Interviewer: An arginine stands out at this site, bringing a positive charge to the edge of a largely greasy surface of helix and strand. It belongs to an Lrp/AsnC family transcriptional regulator from a Chloroflexota bacterium.

The target sequence is: MTSRSYVLLDVAQDKSQQAAETLRGEAGVVGADLVDGPPDVVVILEAPERMKLAQLITQAFQAVQSSVNRVYLLPVCREMTARPFSGAAERRRK

The starting nanobody is: QVQLVESGGGLVQAGGSLRLSCAASGSLASFPLIGWYRQAPGKQRELVAAIFKNGDTLYADSVKGRFTLSRDNAKNTVYLQMNSLKPEDTAVYYCNVLSNRLYWGQGTQVTVSS

Here is the predicted structure of the unmutated complex.
Amino acid sequence: MTSRSYVLLDVAQDKSQQAAETLRGEAGVVGADLVDGPPDVVVILEAPERMKLAQLITQAFQAVQSSVNRVYLLPVCREMTARPFSGAAERRRK
Amino acid sequence: QVQLVESGGGLVQAGGSLRLSCAASGSLASFPLIGWYRQAPGKQRELVAAIFKNGDTLYADSVKGRFTLSRDNAKNTVYLQMNSLKPEDTAVYYCNVLSNRLYWGQGTQVTVSS
């Protein structure tokens, strides 16, 4: 079981490489990539469950916040009991 | 600069209730992540409840069913309703927001007597 969030960062001029390198060392960060944007850095965090995910997001952000101009936090939606896309009615996703 | 002011702590008997408030100087609806943490003497600060911008709300297992996080965007205030309080809930409670920086309140003491 894995909870995931994307974190999109606008980073101060000339700090994107350092921020990405710092983030790659943080717990729960499975990727931190420089992108041709805005945003400047795309971060992927994973955790065993959503409370731990919230903790790890906060810790990772603390590590780089001095360089950050703007953050967008995009937690992956928790699957609910719902009808599957394939048209199979009434099945739950896990 | 975001300022956070906690209130609502105090002394309460086990089984009692308290409601903590955290008033923010800024638009609460814009914060990606808001949390309540607590720290008991000699222990590390722990997250007890959090809410994402979209309203998804999370609780530590130790408080599920007893604590309810809510927010009032018109008042820029986050609440933690704490019911069925136990002595092990005794701690300083802090609100925290993730914005362009992490901001922390100064904390409010909750003491639960047996």
């Amino acid at each position: 079981m894995t909870s995931r969030s994307y974190v999109l960062l606008d980073v101060a001029q000339d700090k994107s490489q350092q921020a990405a390198e710092t983030l790659r060392g943080e717990a729960g960060v499975v990727g931190a990539d420089l992108v041709d944007g805005p945003p400047d850095v795309v971060v992927i965090l994973e955790a065993p469950e959503r409370m731990k995910l919230a903790q790890l997001i906060t810790q990772a952000f603390q590590a780089v916040q001095s360089s950050v101009n703007r953050v967008y936090l995009l937690p992956v939606c928790r699957e609910m009991t719902a009808r599957p896309f394939s048209g199979a009615a009434e099945r739950r996703r896990k | 600069q975001v300022q956070l002011v906690e209130s609502g702590g105090g002394l309460v008997q086990a089984g009692g209730s308290l409601r903590l408030s955290c008033a923010a100087s800024g638009s609460l609806a814009s914060f990606p992540l808001i949390g309540w943490y607590r720290q008991a003497p000699g222990k590390q600060r722990e997250l007890v409840a959090a809410i994402f911008k979209n309203g998804d709300t999370l609780y530590a297992d130790s408080v599920k069913g007893r604590f309810t996080l809510s927010r009032d965007n018109a008042k820029n205030t986050v609440y933690l309703q704490m019911n069925s309080l136990k002595p092990e809930d005794t701690a300083v409670y802090y609100c925290n927001v993730l914005s362009n920086r992490l901001y922390w309140g100064q904390g409010t003491q909750v003491t639960v007597s047996s």

How should I read your answers?

Designer: Every structure and binding outcome here is computed, not measured. Numbering runs sequentially along each chain, without an antibody scheme. All mutations are in the binder, and each variant is built on and compared with the best design so far.

Interviewer: Take aspartate 56 to tryptophan with leucine 98 to phenylalanine. In CDR2, Asp56 forms a salt bridge with the target's Arg50; in CDR3, Leu98 touches its Phe61 and Val71. Would these make the binder better?

Designer: Probably not; predicted binding looks unchanged. Trp56 lies against the target's Arg50, Pro75 and Val76, while Phe98 additionally reaches Ile57 and Leu73. Extra packing may offset the lost salt bridge. We keep the starting design.

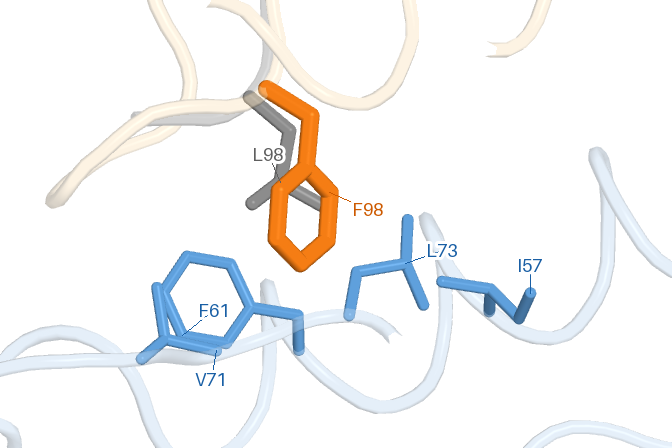
Leucine 98 to phenylalanine near the target's Ile57, Phe61, Val71 and Leu73, with the old side chain gray, the new one orange and target residues blue. Dashes in these pictures mark polar contacts in a single prediction; the discussion ignores those that don't recur across predictions.

Interviewer: In CDR3, Arg101 hydrogen-bonds to the target's backbone at Gln65 and Val68, and Leu102 rests on its Thr58, Phe61 and Gln62. Predict the consequence of arginine 101 to glycine with leucine 102 to methionine.

Designer: Probably weaker engagement. Glycine gives up those hydrogen bonds, and methionine loses the target's Phe61. Either loss could be responsible.

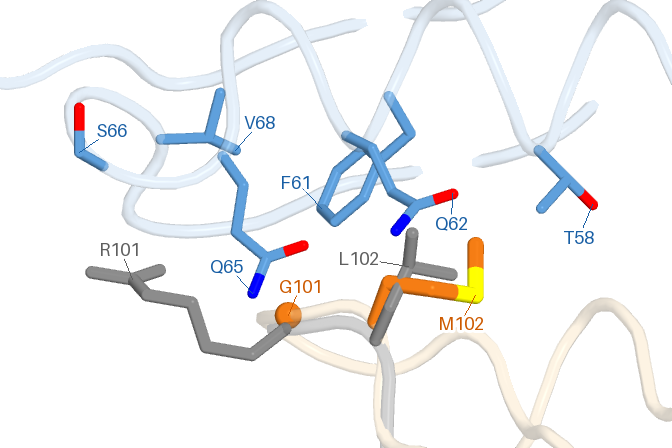
Leucine 102 to methionine and arginine 101 to glycine, with the target's Phe61, Gln65 and Val68.

Interviewer: CDR2's Leu58 sits against the target's Arg50 and Met51, and Asp56 pairs with that arginine. Does aspartate 56 to leucine with leucine 58 to phenylalanine gain or lose affinity?

Designer: It loses a great deal of predicted affinity. Leu56 touches the target's Arg50 and Pro75, and Phe58 keeps the leucine's partners. The salt bridge goes, but the Trp56 variant tolerates that, so the contacts don't fully explain the drop.

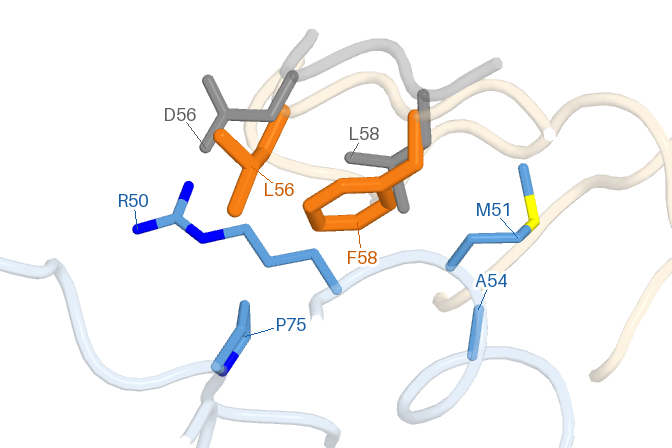
Leucine 58 to phenylalanine and aspartate 56 to leucine, with the target's Arg50, Met51 and Pro75.

Interviewer: What's the verdict on serine 99 to aspartate with arginine 101 to glycine? Ser99 only grazes the target's Phe61 and Val71, while Arg101 bonds to its backbone.

Designer: Unfavourable, with weaker predicted binding. Both new residues make little contact, and Leu102 loses its backbone hydrogen bond to the target's Gln65. Glycine may loosen CDR3, though the aspartate could contribute too.

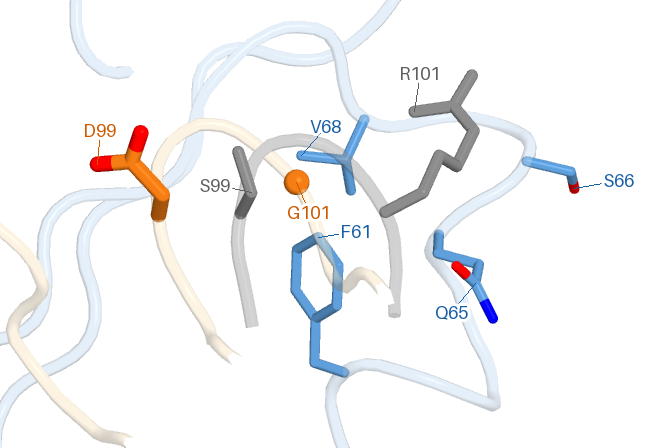
Arginine 101 to glycine and serine 99 to aspartate, with the target's Phe61, Gln65 and Val68.

Interviewer: CDR2's Phe52 covers the target's Ile57, Leu73 and Pro75, and Leu98 meets its Phe61 and Val71. Would phenylalanine 52 to tryptophan with leucine 98 to tyrosine help?

Designer: Probably not; it looks far worse. The prediction cannot place the binder reliably, so there are no trustworthy contacts to explain why.

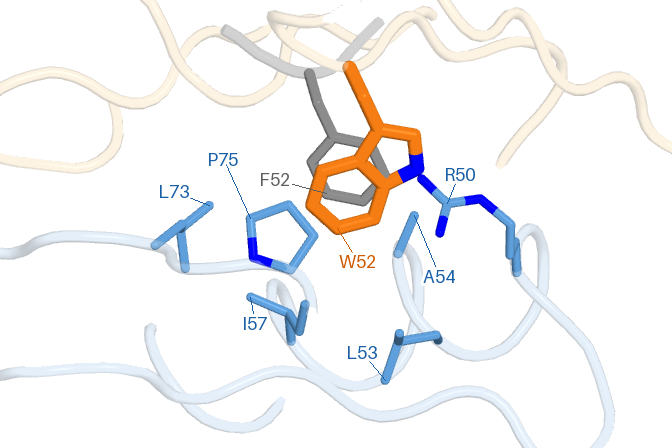
Phenylalanine 52 to tryptophan, with the target's Arg50, Ile57, Leu73 and Pro75.

Interviewer: Predict the effect of aspartate 56 to leucine with asparagine 96 to arginine. Asp56 has its salt bridge, and CDR3's Asn96 just brushes the target's Thr58.

Designer: Probably much weaker engagement, again with no dependable binding position. Removing a negative charge and adding a positive one may suit an arginine-bearing site poorly, but that is conjecture.

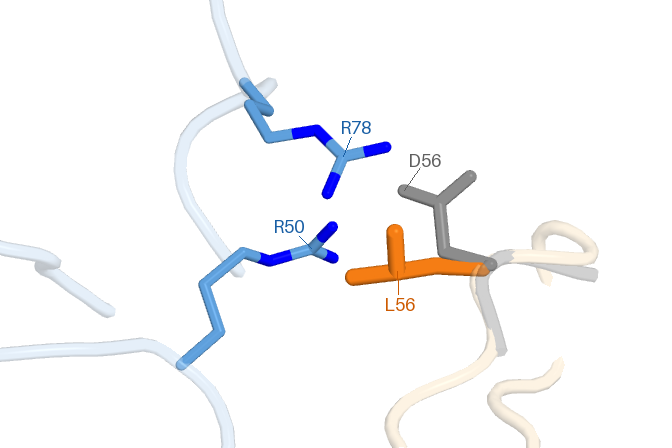
Aspartate 56 to leucine, with the variant laid onto the earlier design's pose near the target's Arg50 and Arg78.

Interviewer: Tell me whether phenylalanine 52 to tyrosine with arginine 101 to serine gains or loses affinity. Phe52 covers the target's Ile57, Leu73 and Pro75; Arg101 bonds to its backbone.

Designer: Neither; predicted affinity is about the same. Tyr52 keeps the target's Leu73 and Pro75 but loses Ile57, and Ser101 hydrogen-bonds to Gln65. A small polar residue can apparently stand in for the arginine. The starting design remains the best so far.

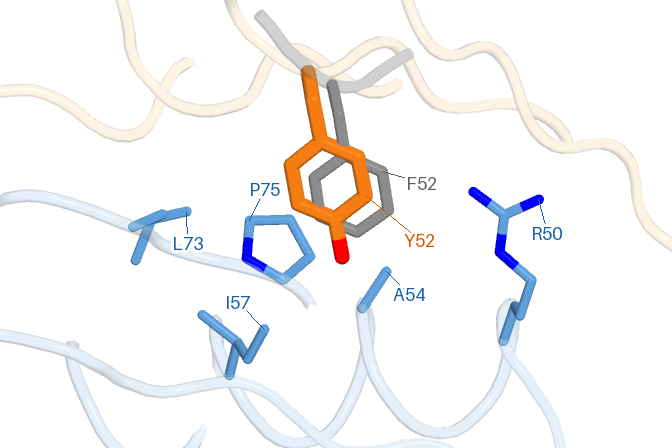
Phenylalanine 52 to tyrosine, with the target's Ile57, Leu73 and Pro75.

Interviewer: And the verdict on leucine 58 to tryptophan with arginine 101 to lysine? Leu58 touches the target's Arg50 and Met51, and Arg101 its Gln65, Ser66 and Val68.

Designer: Strongly unfavourable in the prediction, which finds no convincing arrangement of the complex. A large ring may fit poorly at binder position 58, as the Phe58 variant also hints, but the lysine could share the blame.

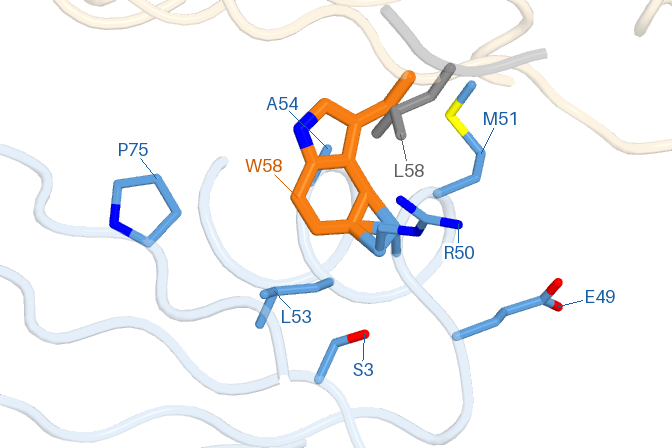
Leucine 58 to tryptophan, with the target's Arg50, Met51 and Ala54.

Interviewer: CDR1's Pro32 touches the target's Leu73, as does Phe52, alongside Ile57 and Pro75. Would proline 32 to glutamine with phenylalanine 52 to tryptophan improve the binder?

Designer: Probably, yes. Gln32 hydrogen-bonds to the target's backbone at Val71 and Leu73, which proline's side chain cannot do. Trp52 spreads across its Arg50, Leu53, Ala54, Ile57 and Pro75. These gains plausibly outweigh Arg101 losing its bond to the target's Gln65. Since Trp52 fares badly alongside Tyr98, context seems to matter. Both mutations carry forward in the new best design so far.

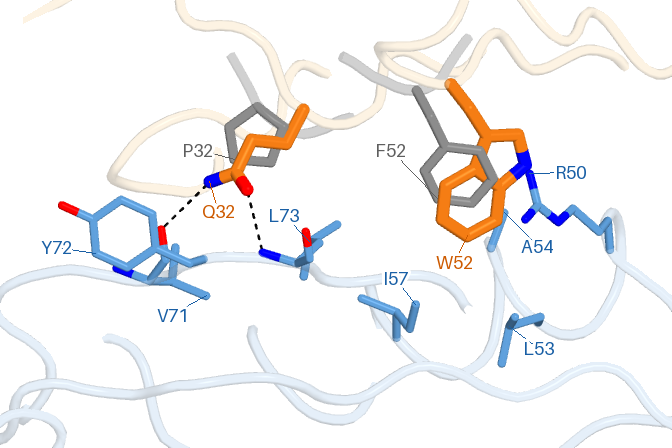
Phenylalanine 52 to tryptophan and proline 32 to glutamine, with the target's Arg50, Ile57, Val71 and Leu73.

Interviewer: CDR2's Asn54 hardly meets the target's Arg50, and Arg101 now only skims its Phe61 and Gln65. Predict the consequence of asparagine 54 to aspartate with arginine 101 to serine.

Designer: Probably stronger engagement. Asp54 adds a second salt bridge to the target's Arg50, and Ser101 hydrogen-bonds to its Gln65. Trp52 also bonds to Arg50's backbone, and the binder's Asn100 pairs backbone to backbone with the target's Val71. Both loops seem better anchored, and both mutations join the best design so far.

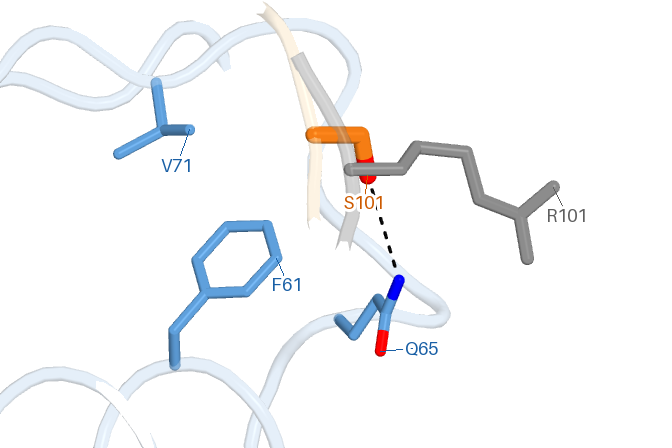
Arginine 101 to serine, with the target's Phe61, Gln65 and Val71.

Interviewer: Does aspartate 54 to glycine with leucine 98 to asparagine gain or lose affinity? Asp54 pairs with the target's Arg50, and Leu98 touches its Phe61, Val71 and Leu73.

Designer: Predicted affinity falls sharply. Gly54 makes no lasting contact, and Asn98 keeps only the target's Leu73. Losing a charge pair while putting a small polar group on a greasy patch probably explains it.

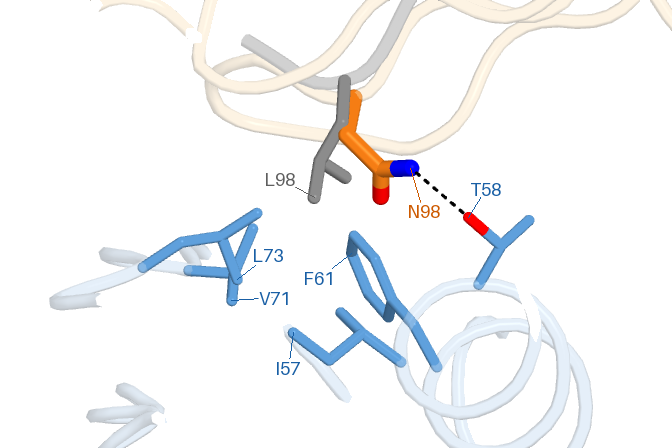
Leucine 98 to asparagine, with the target's Phe61, Val71 and Leu73.

Interviewer: CDR1's Leu33 rests on the target's Ala54, and Asn100 pairs with its Val71. What's the verdict on leucine 33 to isoleucine with asparagine 100 to aspartate?

Designer: Neutral; predicted binding holds, and neither is kept. Ile33 touches the target's Ala54 and Leu73, though Leu98 loses Phe61. Asp100 retains the pairing, presumably because it uses only backbone atoms.

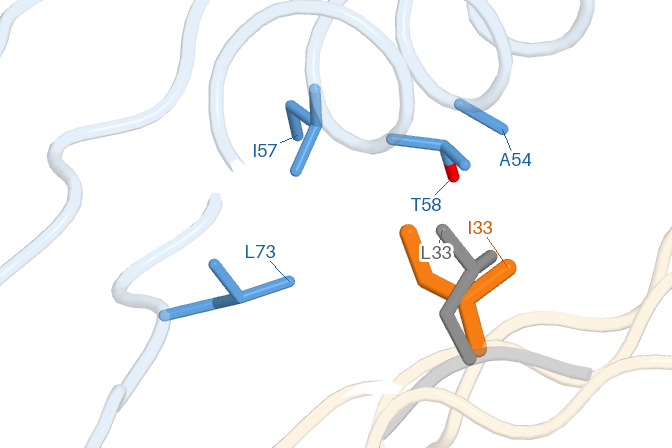
Leucine 33 to isoleucine, with the target's Ala54 and Leu73.

Interviewer: Would leucine 58 to phenylalanine with leucine 102 to isoleucine help? Leu58 contacts the target's Arg50 and Met51; Leu102 contacts its Thr58, Phe61 and Gln62 and makes a backbone bond to Gln65.

Designer: Probably not; it looks much worse. Phe58 keeps the same partners. Ile102 still touches the helix, but both it and Ser101 lack hydrogen bonds to the target's Gln65. Isoleucine's branching near the backbone may shift the loop, although Phe58 also appears in an earlier poor variant.

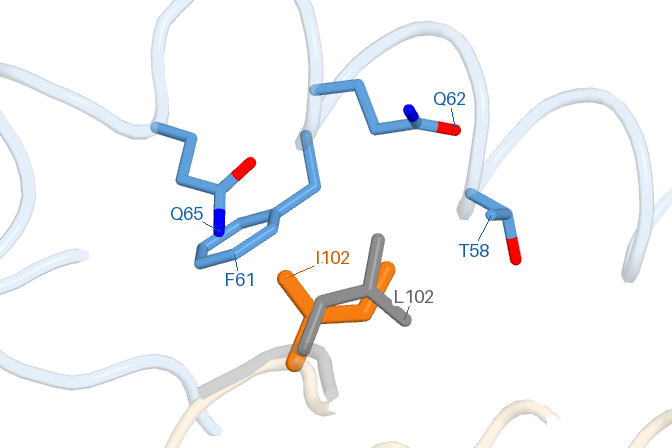
Leucine 102 to isoleucine, with the target's Thr58, Phe61, Gln62 and Gln65.

Interviewer: Predict the result of tyrosine 59 to threonine with leucine 98 to tyrosine. CDR2's Tyr59 grazes the target's Met51, while Leu98 sits on its Phe61, Val71 and Leu73.

Designer: Probably no change in engagement, so neither carries forward. Thr59 stays peripheral. Tyr98 keeps the target's Phe61 and Leu73 and hydrogen-bonds to its Thr58, perhaps compensating for losing Val71. Tyrosine is therefore tolerated here, despite the earlier variant pairing it with Trp52 on the starting design.

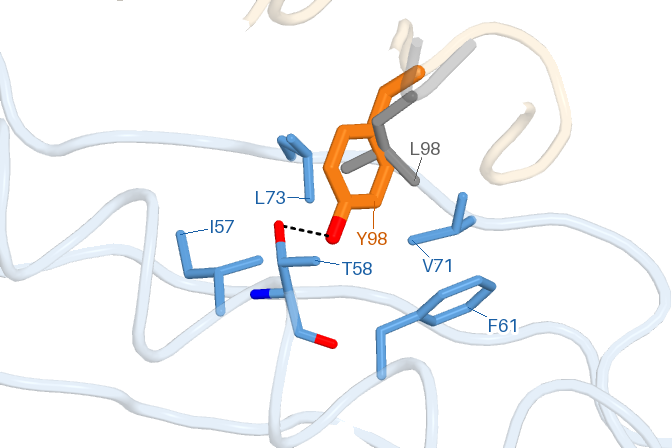
Leucine 98 to tyrosine, with the target's Thr58, Phe61, Val71 and Leu73.

Interviewer: Gln32 bonds to the target's backbone at Val71 and Leu73, and Ser101 to its Gln65. Does glutamine 32 to asparagine with serine 101 to glycine gain or lose affinity?

Designer: It is expected to lose affinity. Asn32 merely touches the target's Leu73, probably being too short to make the bonds. Gly101 has no hydroxyl, and Leu102 also loses its bond to the target's Gln65.

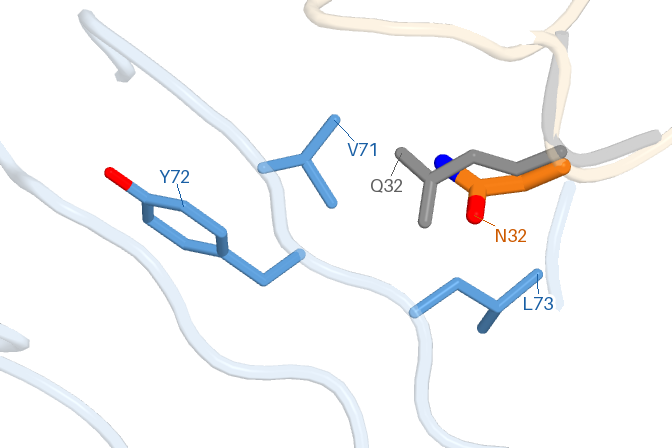
Glutamine 32 to asparagine, with the target's Val71, Tyr72 and Leu73.

Interviewer: What's the verdict on leucine 33 to arginine with leucine 58 to serine? Leu33 touches the target's Ala54, and Leu58 its Arg50 and Met51.

Designer: Unfavourable, with far weaker predicted binding. Arg33 hydrogen-bonds to the target's Ala54 backbone and Thr58, but Ser58 retains only Met51, and Leu98 slips off Phe61 and Val71. The new bonds apparently cannot repay the lost packing.

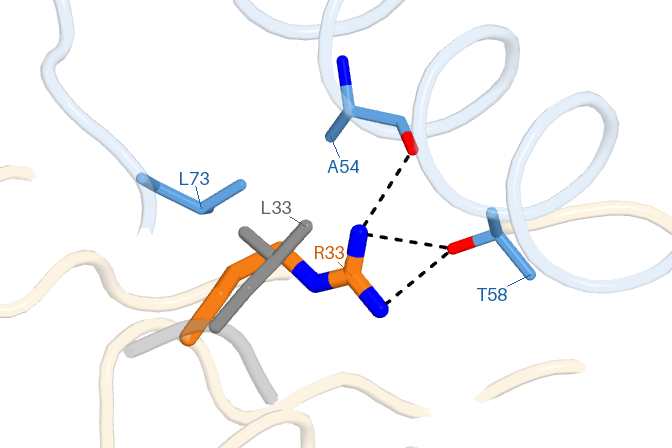
Leucine 33 to arginine, with the target's Ala54, Thr58 and Leu73.

Interviewer: Would aspartate 54 to tyrosine with tyrosine 59 to arginine be better? Asp54 pairs with the target's Arg50, and Tyr59 scarcely reaches its Met51.

Designer: Probably not; it looks far worse. Tyr54 only brushes the target's Tyr72, and Arg59 stays marginal. The salt bridge disappears, along with bonds from Gln32 and Asn100 to the target's Val71 and from Trp52 to its Arg50. Asp54 may help hold the wider interface in register.

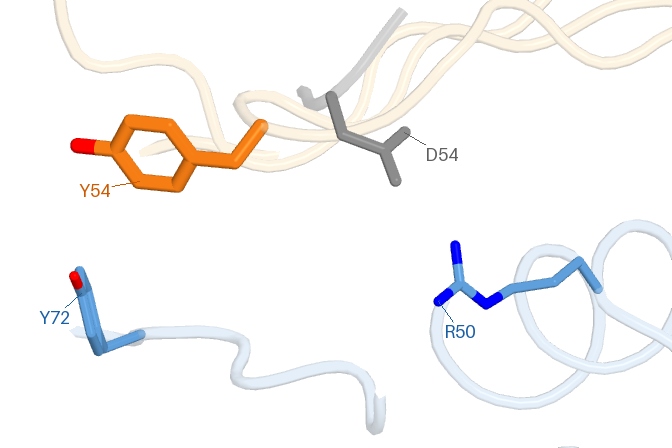
Aspartate 54 to tyrosine, with the target's Arg50 and Tyr72.

Interviewer: Predict the consequence of leucine 58 to proline with asparagine 96 to phenylalanine. Leu58 lies against the target's Arg50 and Met51, and Asn96 is just within reach of its Thr58.

Designer: Probably no change in engagement, and neither is kept. Pro58 preserves both contacts, and Phe96 settles against the target's Thr58. A compact nonpolar residue seems sufficient at binder position 58.

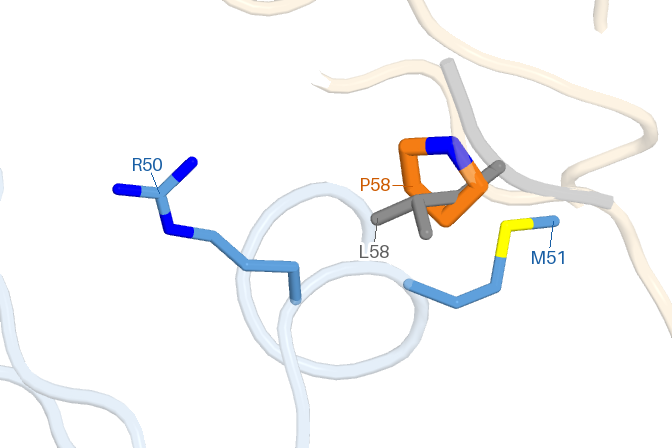
Leucine 58 to proline, with the target's Arg50 and Met51.

Interviewer: Which design comes out best overall?

Designer: The one with proline 32 to glutamine, phenylalanine 52 to tryptophan, asparagine 54 to aspartate and arginine 101 to serine. It is predicted to bind far better than the start, with a confidently modelled interface.

Its sequence is: QVQLVESGGGLVQAGGSLRLSCAASGSLASFQLIGWYRQAPGKQRELVAAIWKDGDTLYADSVKGRFTLSRDNAKNTVYLQMNSLKPEDTAVYYCNVLSNSLYWGQGTQVTVSS

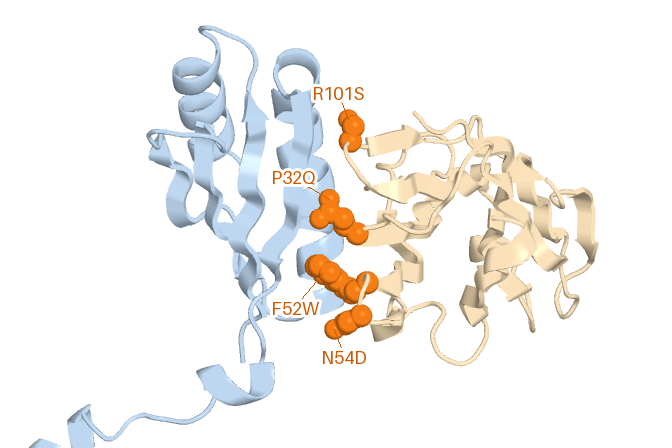
The whole final complex, with the target pale blue, the binder pale orange and side chains that differ from the start as orange spheres.

Interviewer: So what does this target want from a binder?

Designer: The predictions favour acidic side chains at binder positions 54 and 56, facing the target's Arg50, with Trp52 covering the neighbouring hydrophobic surface. Along the target's strand, they favour Gln32 reaching the backbone of Val71 and Leu73, with backbone pairing from binder position 100. Its Phe61 patch suits leucine, or sometimes an aromatic, at binder position 98, and its Gln65 takes hydrogen bonds from Ser101 and the Leu102 backbone.

Compact nonpolar residues suit binder positions 33 and 58, while framework Tyr37, Leu47 and Trp104 support the contact with the target's helix.

Mutations come in pairs throughout, so individual blame is uncertain. Still, the predictions favour avoiding glycine at binder position 101, aromatics or serine at 58, leucine at 56, arginine at 33, asparagine at 32 or 98, and replacements for Asp54 or Leu102.